Side chains at the interface of a minibinder and a phosphopantetheine-binding protein

The target is a phosphopantetheine-binding protein from Acetobacteraceae, or possibly one domain of it. Its site is a largely helical surface with hydrophobic residues flanked by acidic ones.

Target sequence: MTEHTPLTRSQMRDDIAKLLRMPAGEIGDDDDLGDLGLDSMRAMALLQRWTEGGLPLDFAEMAERPSLAAWWAAAERAQSKD

Starting binder, 93 residues: SRFAARVLRRRLRAEDDGEEYSALLVRDRLPGSPDRVRYLFVVTDSRGRIVAAYTYDPATREITELDLDTKSPSLRRLAREVLAEFIAEVEAQ

Predicted complex (target, then binder):
Amino acid sequence: MTEHTPLTRSQMRDDIAKLLRMPAGEIGDDDDLGDLGLDSMRAMALLQRWTEGGLPLDFAEMAERPSLAAWWAAAERAQSKD
Amino acid sequence: SRFAARVLRRRLRAEDDGEEYSALLVRDRLPGSPDRVRYLFVVTDSRGRIVAAYTYDPATREITELDLDTKSPSLRRLAREVLAEFIAEVEAQ
């Protein structure tokens, strides 16, 4: 859709880390993002940011499984042409 | 602990465009106050895009419309009606 590069796992981690104001290396793949301070409003802000970049993610799925691993799996599916 | 749980869901059809939407109410916990709750109400189109969103704080009864590019007055009106119904339902509990 756009000329921008696809979202990478590293960039997804960086975006989450920046919003939570913490070092990216402190976000483990299976950490509960809610325990790290993420709420539904911040999750919606991330989704809108990524959607503007052309990545259609399902907010309900993201809210139900709040981990980097789960969110990346969803992003990977959305970007893999399946 | 998850930050939100799905509470209520409903399909909507706006009168002036005939498109189907999905309304979702999620319950959220505010950071630093585990006993406080807030609701996020989200309307998505058939492609999953968020086209309307509101927050509801049951402690203050405050509703805040989030600044999204919602261009359909009939959709905004329908969303507010459904939100009122969802609020009544969760408050009755």
């Amino acid at each position: 859709m756009t000329e921008h590069t696809p979202l990478t796992r590293s960039q997804m981690r960086d975006d989450i880390a920046k919003l939570l104001r913490m070092p990216a290396g402190e976000i483990g793949d299976d950490d509960d993002l809610g325990d790290l301070g993420l709420d539904s409003m911040r999750a919606m802000a991330l989704l809108q940011r990524w959607t503007e970049g052309g990545l259609p993610l399902d907010f309900a799925e993201m809210a139900e499984r709040p981990s980097l691993a789960a969110w990346w799996a969803a992003a990977e599916r959305a970007q893999s042409k399946d | 602990s998850r930050f939100a749980a799905r509470v209520l869901r409903r399909r909507l059809r706006a009168e002036d465009d005939g498109e189907e939407y999905s309304a979702l109410l999620v319950r959220d916990r505010l950071p630093g106050s585990p006993d406080r709750v807030r609701y996020l109400f989200v309307v998505t189109d058939s492609r999953g895009r968020i086209v309307a969103a509101y927050t509801y704080d049951p402690a203050t009864r405050e509703i805040t419309e989030l600044d999204l590019d919602t261009k359909s007055p009939s959709l905004r009106r329908l969303a507010r009606e459904v939100l009122a119904e969802f609020i009544a339902e969760v408050e009755a509990q």

The target offers nonpolar surface at Met41, Met44, Leu47, Phe59, Ala60, Ala63 and Pro66, a hydroxyl at Ser40, and acids including Asp32, Asp39, Asp58 and Glu64. All structures and shifts in binding here are predicted, not measured. Each candidate makes changes to the parent, the best binder so far.

Q: Binder Asp28, on strand 2, hydrogen-bonds to target Ser40, and loop residue Ile50 rests on target Met44, Leu47 and Phe59. What consequence does D28H/I50L have for binding?

A: Predicted binding becomes weaker, and the parent stays. No reliable pose emerges, and the two changes cannot be judged separately.

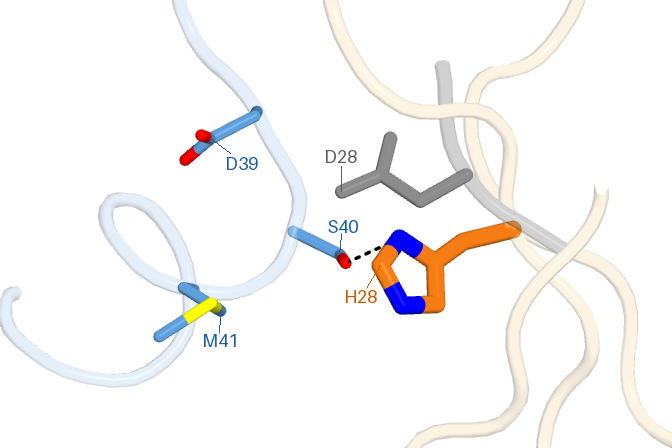
D28H near target Asp39, Ser40 and Met41, with the old side chain gray, the new one orange and target residues blue. The close-ups each come from a single predicted structure, whose polar contacts are dashed; the text counts only contacts that most of the models share.

Q: Binder Pro31, in a loop, lies against target Asp39. Does P31V gain or lose affinity compared with the parent?

A: Neither; predicted affinity is about the same, so the parent stays. Valine only grazes target Gly34 and Gly37, and binder Phe3 loses some contacts. The proline's packing seems dispensable.

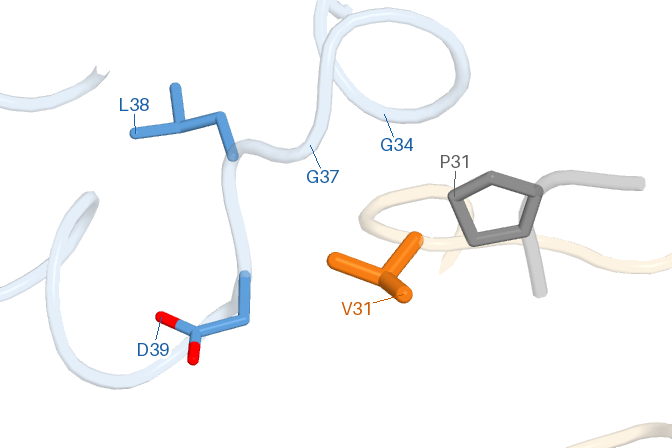
P31V near target Gly34, Gly37, Leu38 and Asp39, with the old binder laid onto the new pose.

Q: Binder Arg6, on strand 1, brushes target Glu64, while Leu40, on strand 3, covers target Ser40, Met44 and Phe59. Could you tell me whether R6L/L40V improves affinity?

A: No, computed affinity is steady, and neither change is kept. Leu6 finds no lasting partner, and Val40 retains target Ser40 and Met44. A smaller hydrophobic side chain apparently suffices at 40.

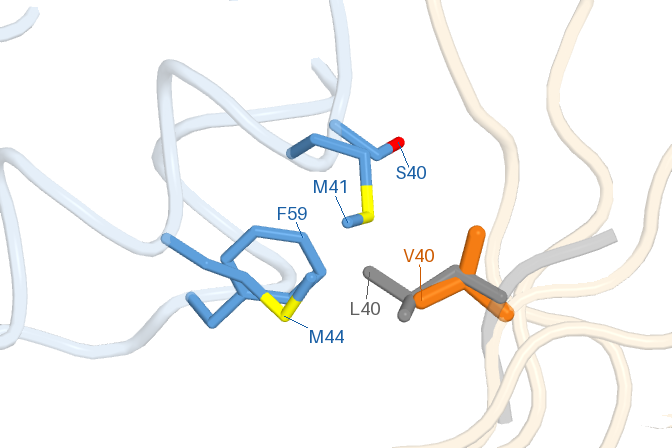
L40V beside target Ser40, Met41, Met44 and Phe59.

Q: Binder Arg6 skims target Glu64, and Arg38, on strand 3, forms a salt bridge with target Asp39. Is binding lost with R6W/R38V?

A: No, it is predicted to be preserved, and the parent stays. Trp6 contacts and hydrogen-bonds to target Glu64, while Val38 has no stable contact. Either gain and loss cancel, or neither matters much.

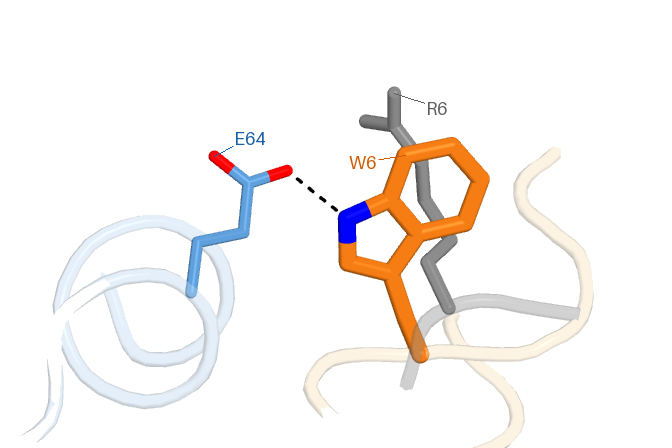
R6W beside target Glu64.

Q: Binder loop residue Phe3 nestles among target residues including Leu38, Ala63, Pro66 and Trp71, and Leu40 meets target Ser40, Met44 and Phe59. Does F3L/L40K gain or lose affinity?

A: It loses a great deal of predicted affinity and is dropped. With no dependable pose, either change could be responsible.

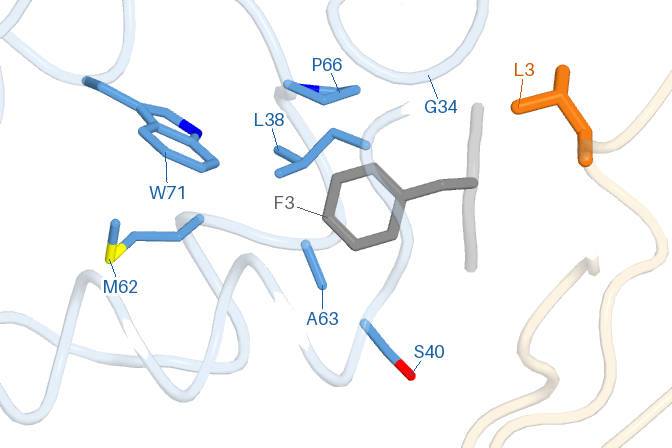
F3L laid onto the parent's pose, near target Leu38, Ala63, Pro66 and Trp71.

Q: With binder Leu40 against target Ser40, Met44 and Phe59, what does L40K alone do to binding?

A: Modelled binding becomes far weaker, so leucine stays. The pose is again uncertain, but burying a charge against methionine and phenylalanine is probably costly. This change could account for the previous loss by itself.

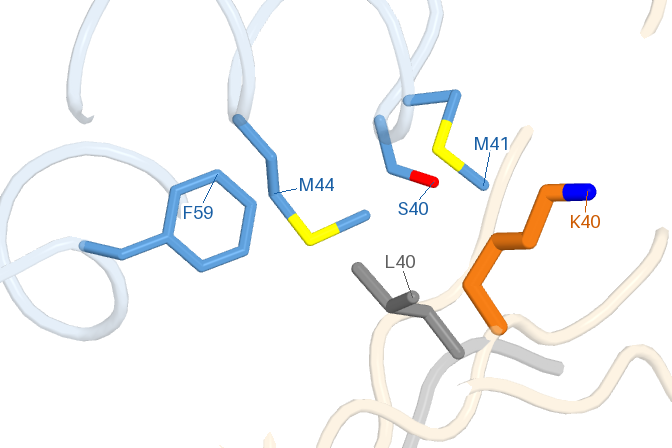
L40K with target Ser40, Met41, Met44 and Phe59.

Q: On binder strand 1, Ala4 just reaches target Ser40 and Ala63, and Arg6 grazes target Glu64. Does A4W/R6V gain or lose affinity relative to the parent?

A: It gains predicted affinity and becomes the parent. Trp4 settles against target Ser40, Ala43, Ala63, Pro66 and Trp71, and Val6 against target Ala63. Binder Phe3 shifts toward target Asp35, and binder Arg9 pairs with target Glu64. Added hydrophobic packing probably helps, though the changes are not separated.

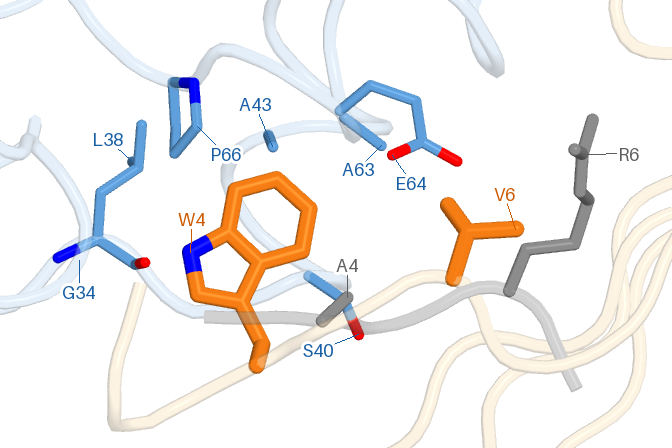
A4W/R6V near target Ser40, Ala43, Ala63, Glu64 and Pro66.

Q: Binder Thr44, on strand 3, brushes target Phe59, and loop residue Asp67 has no regular partner. Would you say T44S/D67L improves affinity?

A: No, expected affinity is steady, and the parent stays. Ser44 makes no lasting contact and Leu67 only skims target Gln48, suggesting both positions are peripheral.

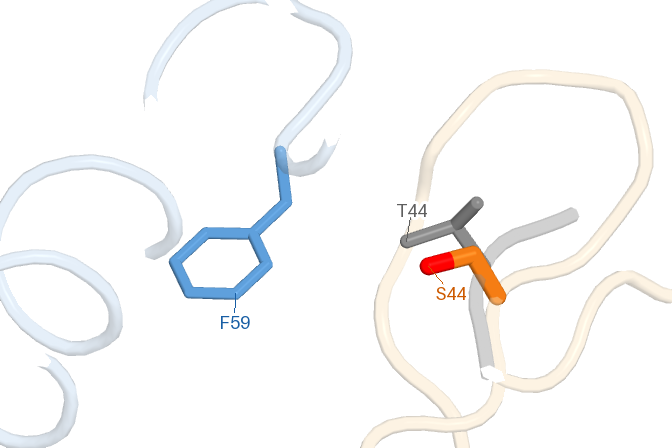
T44S near target Phe59.

Q: Binder Leu24, on strand 2, leans on target Ala60. Is binding lost with L24A?

A: No, modelled binding is preserved, though the change is not kept. Alanine still reaches target Ala60, so leucine's bulk seems unnecessary.

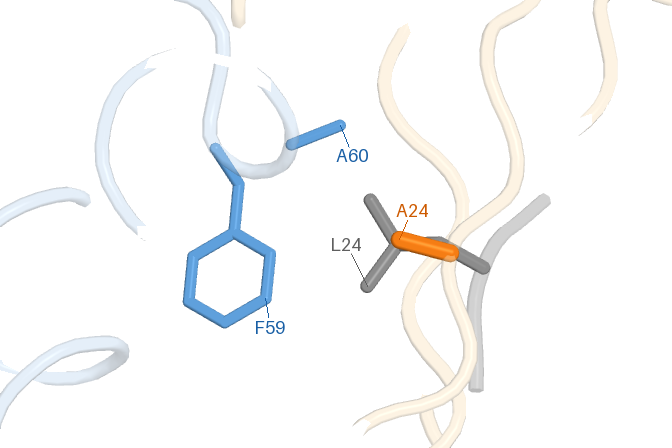
L24A beside target Phe59 and Ala60.

Q: Binder Val6 touches target Ala63, Asp28 hydrogen-bonds to target Ser40, and Leu40 covers target Ser40, Met41 and Met44. Does V6F/D28N/L40P gain or lose affinity?

A: It loses heavily in the prediction and is discarded. No trustworthy pose results. Proline lacks a backbone amide hydrogen and may disrupt strand 3, but the other changes could contribute.

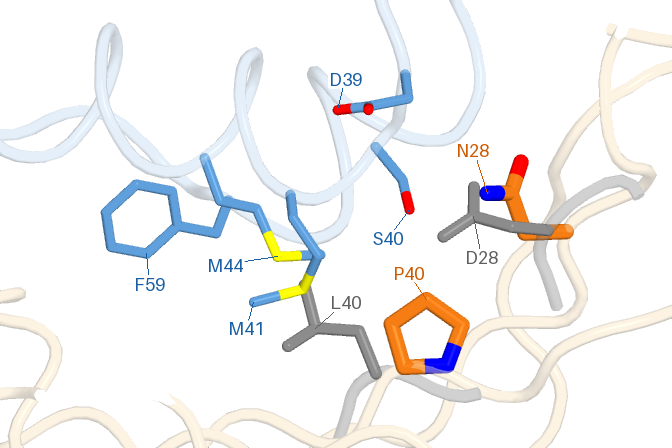
L40P and D28N with target Asp39, Ser40, Met41, Met44 and Phe59.

Q: Binder Trp4 sits by target Ala43, Ala63 and Trp71, Leu24 touches target Ala60, and loop residue Gly48 grazes target Leu47 and Leu57. What consequence does W4F/L24V/G48N have?

A: Predicted binding becomes much stronger, making this the parent. Phe4 lies against target Gly34, Leu38, Asp39, Ala63 and Pro66, Val24 adds target Phe59, and Asn48 meets target Pro56, Leu57 and Asp58. The broader footprint may explain the gain, which cannot be assigned to one change.

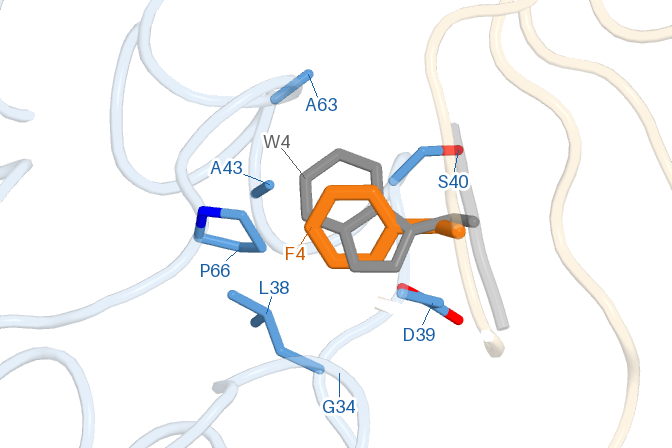
W4F among target Gly34, Leu38, Asp39, Ala63 and Pro66.

Q: Binder Phe3 now rests on target Gly34 and Asp35. Does F3A gain or lose affinity against this parent?

A: Neither; computed affinity is conserved, and the parent stays. Alanine retains target Gly34. The ring seems expendable, perhaps because binder Phe4 covers much of its former site.

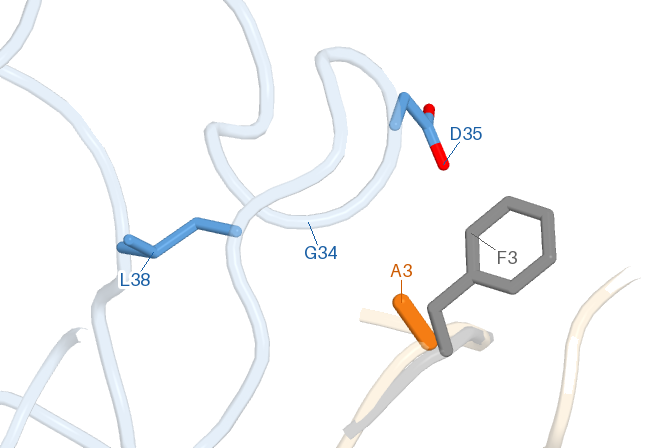
F3A near target Gly34, Asp35 and Leu38.

Q: Binder Val6 contacts target Ala63 and Glu64, and Asp28 hydrogen-bonds to the side chain and backbone of target Ser40. Could you tell me whether V6R/D28N improves affinity?

A: No, predicted affinity drops sharply, and the parent stays. Arg6 forms a salt bridge with target Glu64 and Asn28 keeps the hydrogen bonds, while binder Phe4 loses target Gly34. These contacts do not explain so large a fall.

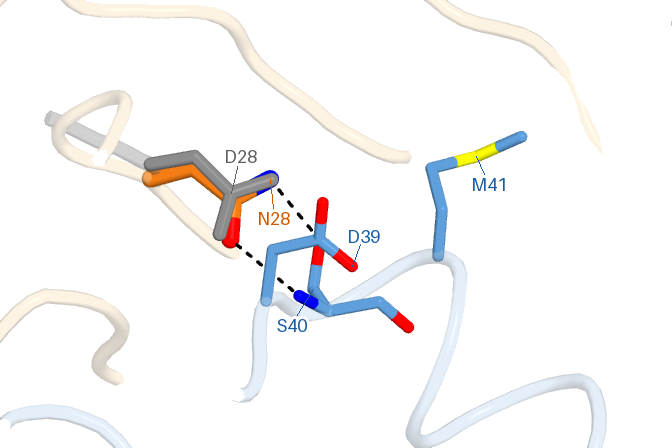
D28N beside target Asp39, Ser40 and Met41.

Q: Binder Phe4 touches target Gly34, Leu38, Asp39, Ala63 and Pro66. Is binding lost with F4M?

A: No, it is predicted to strengthen, and this candidate becomes the parent. Met4 lies against target Asp39, Ser40 and Ala63, and binder Val26 gains target Ala63. A flexible chain may fit better than a rigid ring, though the contacts alone do not show why.

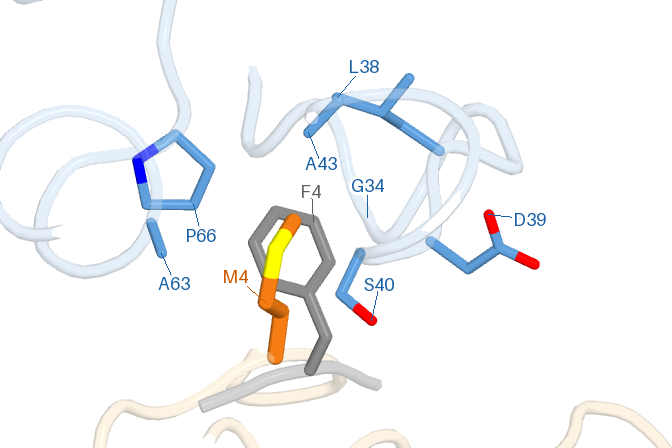
F4M among target Leu38, Asp39, Ser40, Ala63 and Pro66.

Q: Binder Met4 meets target Asp39, Ser40 and Ala63, while Asp28 hydrogen-bonds to target Ser40 near the like charge of target Asp39. Does M4G/D28G gain or lose affinity?

A: It loses much of its computed affinity and is dropped. Gly4 scarcely reaches target Ala63, and Gly28 holds nothing. Losing packing and hydrogen bonds, and perhaps loosening both strands, probably outweighs any relief from charge repulsion.

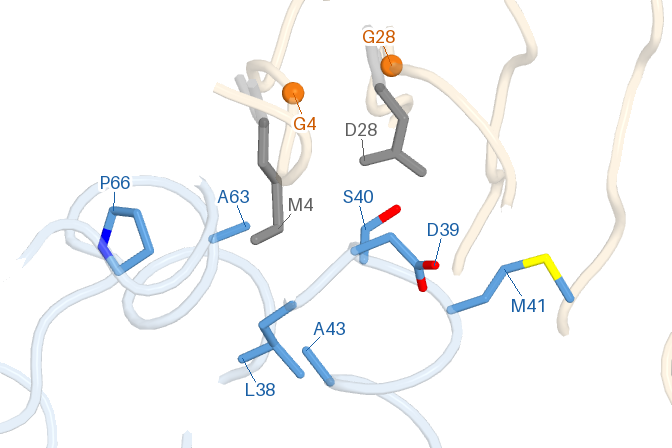
M4G/D28G near target Asp39, Ser40, Met41 and Ala63.

Q: Binder Arg9, on strand 1, forms a salt bridge with target Glu64, and loop residue Leu66 touches target Met41. What does R9K/L66V do to binding?

A: Very little; predicted binding is about unchanged, and the parent stays. Lys9 and Val66 keep the same partners, probably because each preserves the old chemistry.

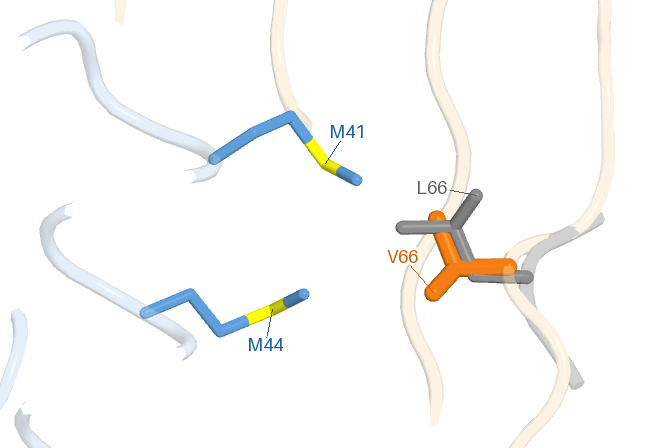
L66V beside target Met41 and Met44.

Q: Ser1, at the binder's amino terminus, hydrogen-bonds to target Asp32. Does S1A gain or lose affinity compared with the parent?

A: It loses predicted affinity, so serine stays. Alanine has no hydroxyl and makes no lasting contact, suggesting that this hydrogen bond matters.

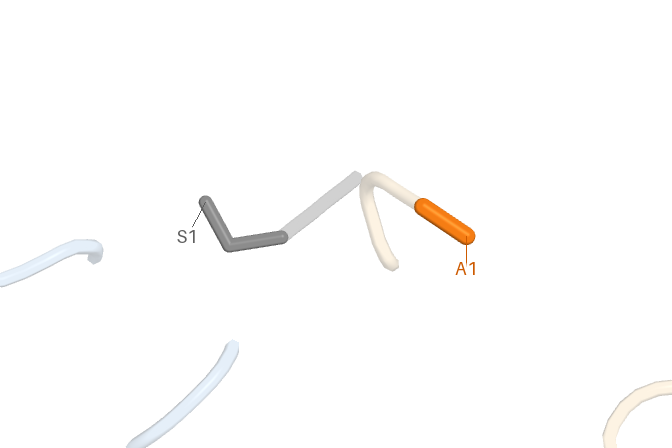
S1A with the old binder laid onto the new pose and no target residue close enough to draw.

Q: Binder Asn48 lies along target Pro56 to Asp58, hydrogen-bonding to the proline's backbone, and Ala53, on strand 4, touches target Met44. Would you say N48K/A53F improves affinity?

A: No, modelled affinity drops steeply, and neither change is kept. Lys48 trades the hydrogen bond for a salt bridge with target Asp58, and Phe53 reaches target Met41 and Met44. Contacts also shift at binder positions 3, 4 and 6, so added bulk may disturb the fit, though either change could be responsible.

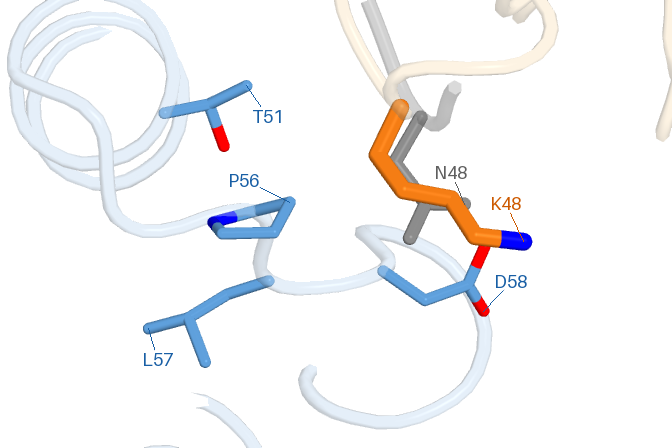
N48K near target Thr51, Pro56, Leu57 and Asp58.

Q: Binder Arg9 pairs with target Glu64, and Leu66 rests on target Met41. Is binding lost with R9F/L66M?

A: No, predicted binding is preserved, and the parent stays. Phe9 meets target Ala60, and Met66 spans target Met41 and Met44. New packing may offset the lost salt bridge, or the bridge may contribute little.

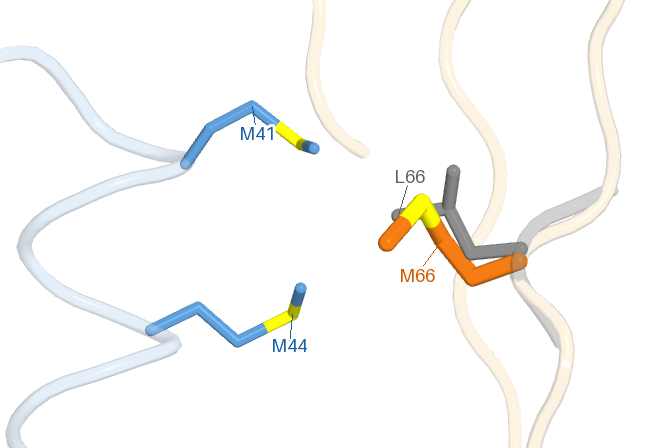
L66M beside target Met41 and Met44.

The best design carries A4M/R6V/L24V/G48N relative to the start and is predicted to bind far better, with a confidently modelled interface.

Its sequence: SRFMAVVLRRRLRAEDDGEEYSAVLVRDRLPGSPDRVRYLFVVTDSRNRIVAAYTYDPATREITELDLDTKSPSLRRLAREVLAEFIAEVEAQ

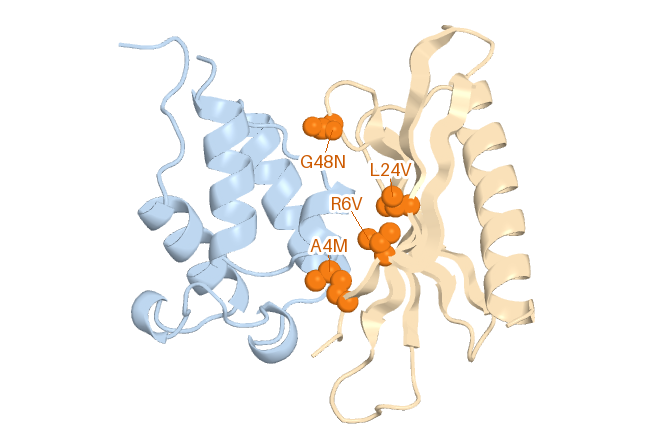
The whole final complex, with the target pale blue, the binder pale orange and side chains that differ from the start as orange spheres.

Against this target, the predictions favor a sheet of moderately sized hydrophobic side chains. Binder position 4 wants a substantial nonpolar residue by target Ser40 and Ala63, with methionine preferred to phenylalanine. Position 40 wants leucine, or perhaps valine, against target Met44. Binder valines 6, 24, 26 and 42 cover the surface around target Phe59 and Ala63, while Ile50 and Ala53 meet target Met44.

The favored polar contacts join binder Ser1 to target Asp32, binder Asp28 to target Ser40, and binder Asn48 to the backbone of target Pro56. Of these residues only Ser1 is tested alone, although every candidate replacing Asp28 fares worse. Binder positions 9, 31 and 66 are tolerant, as is 3 once Phe4 is present. The predictions argue against lysine at 40 and, less directly, against proline or glycine at the key strand positions and the pairing of Lys48 with Phe53. An extra salt bridge to this acidic surface is no guarantee of stronger predicted binding.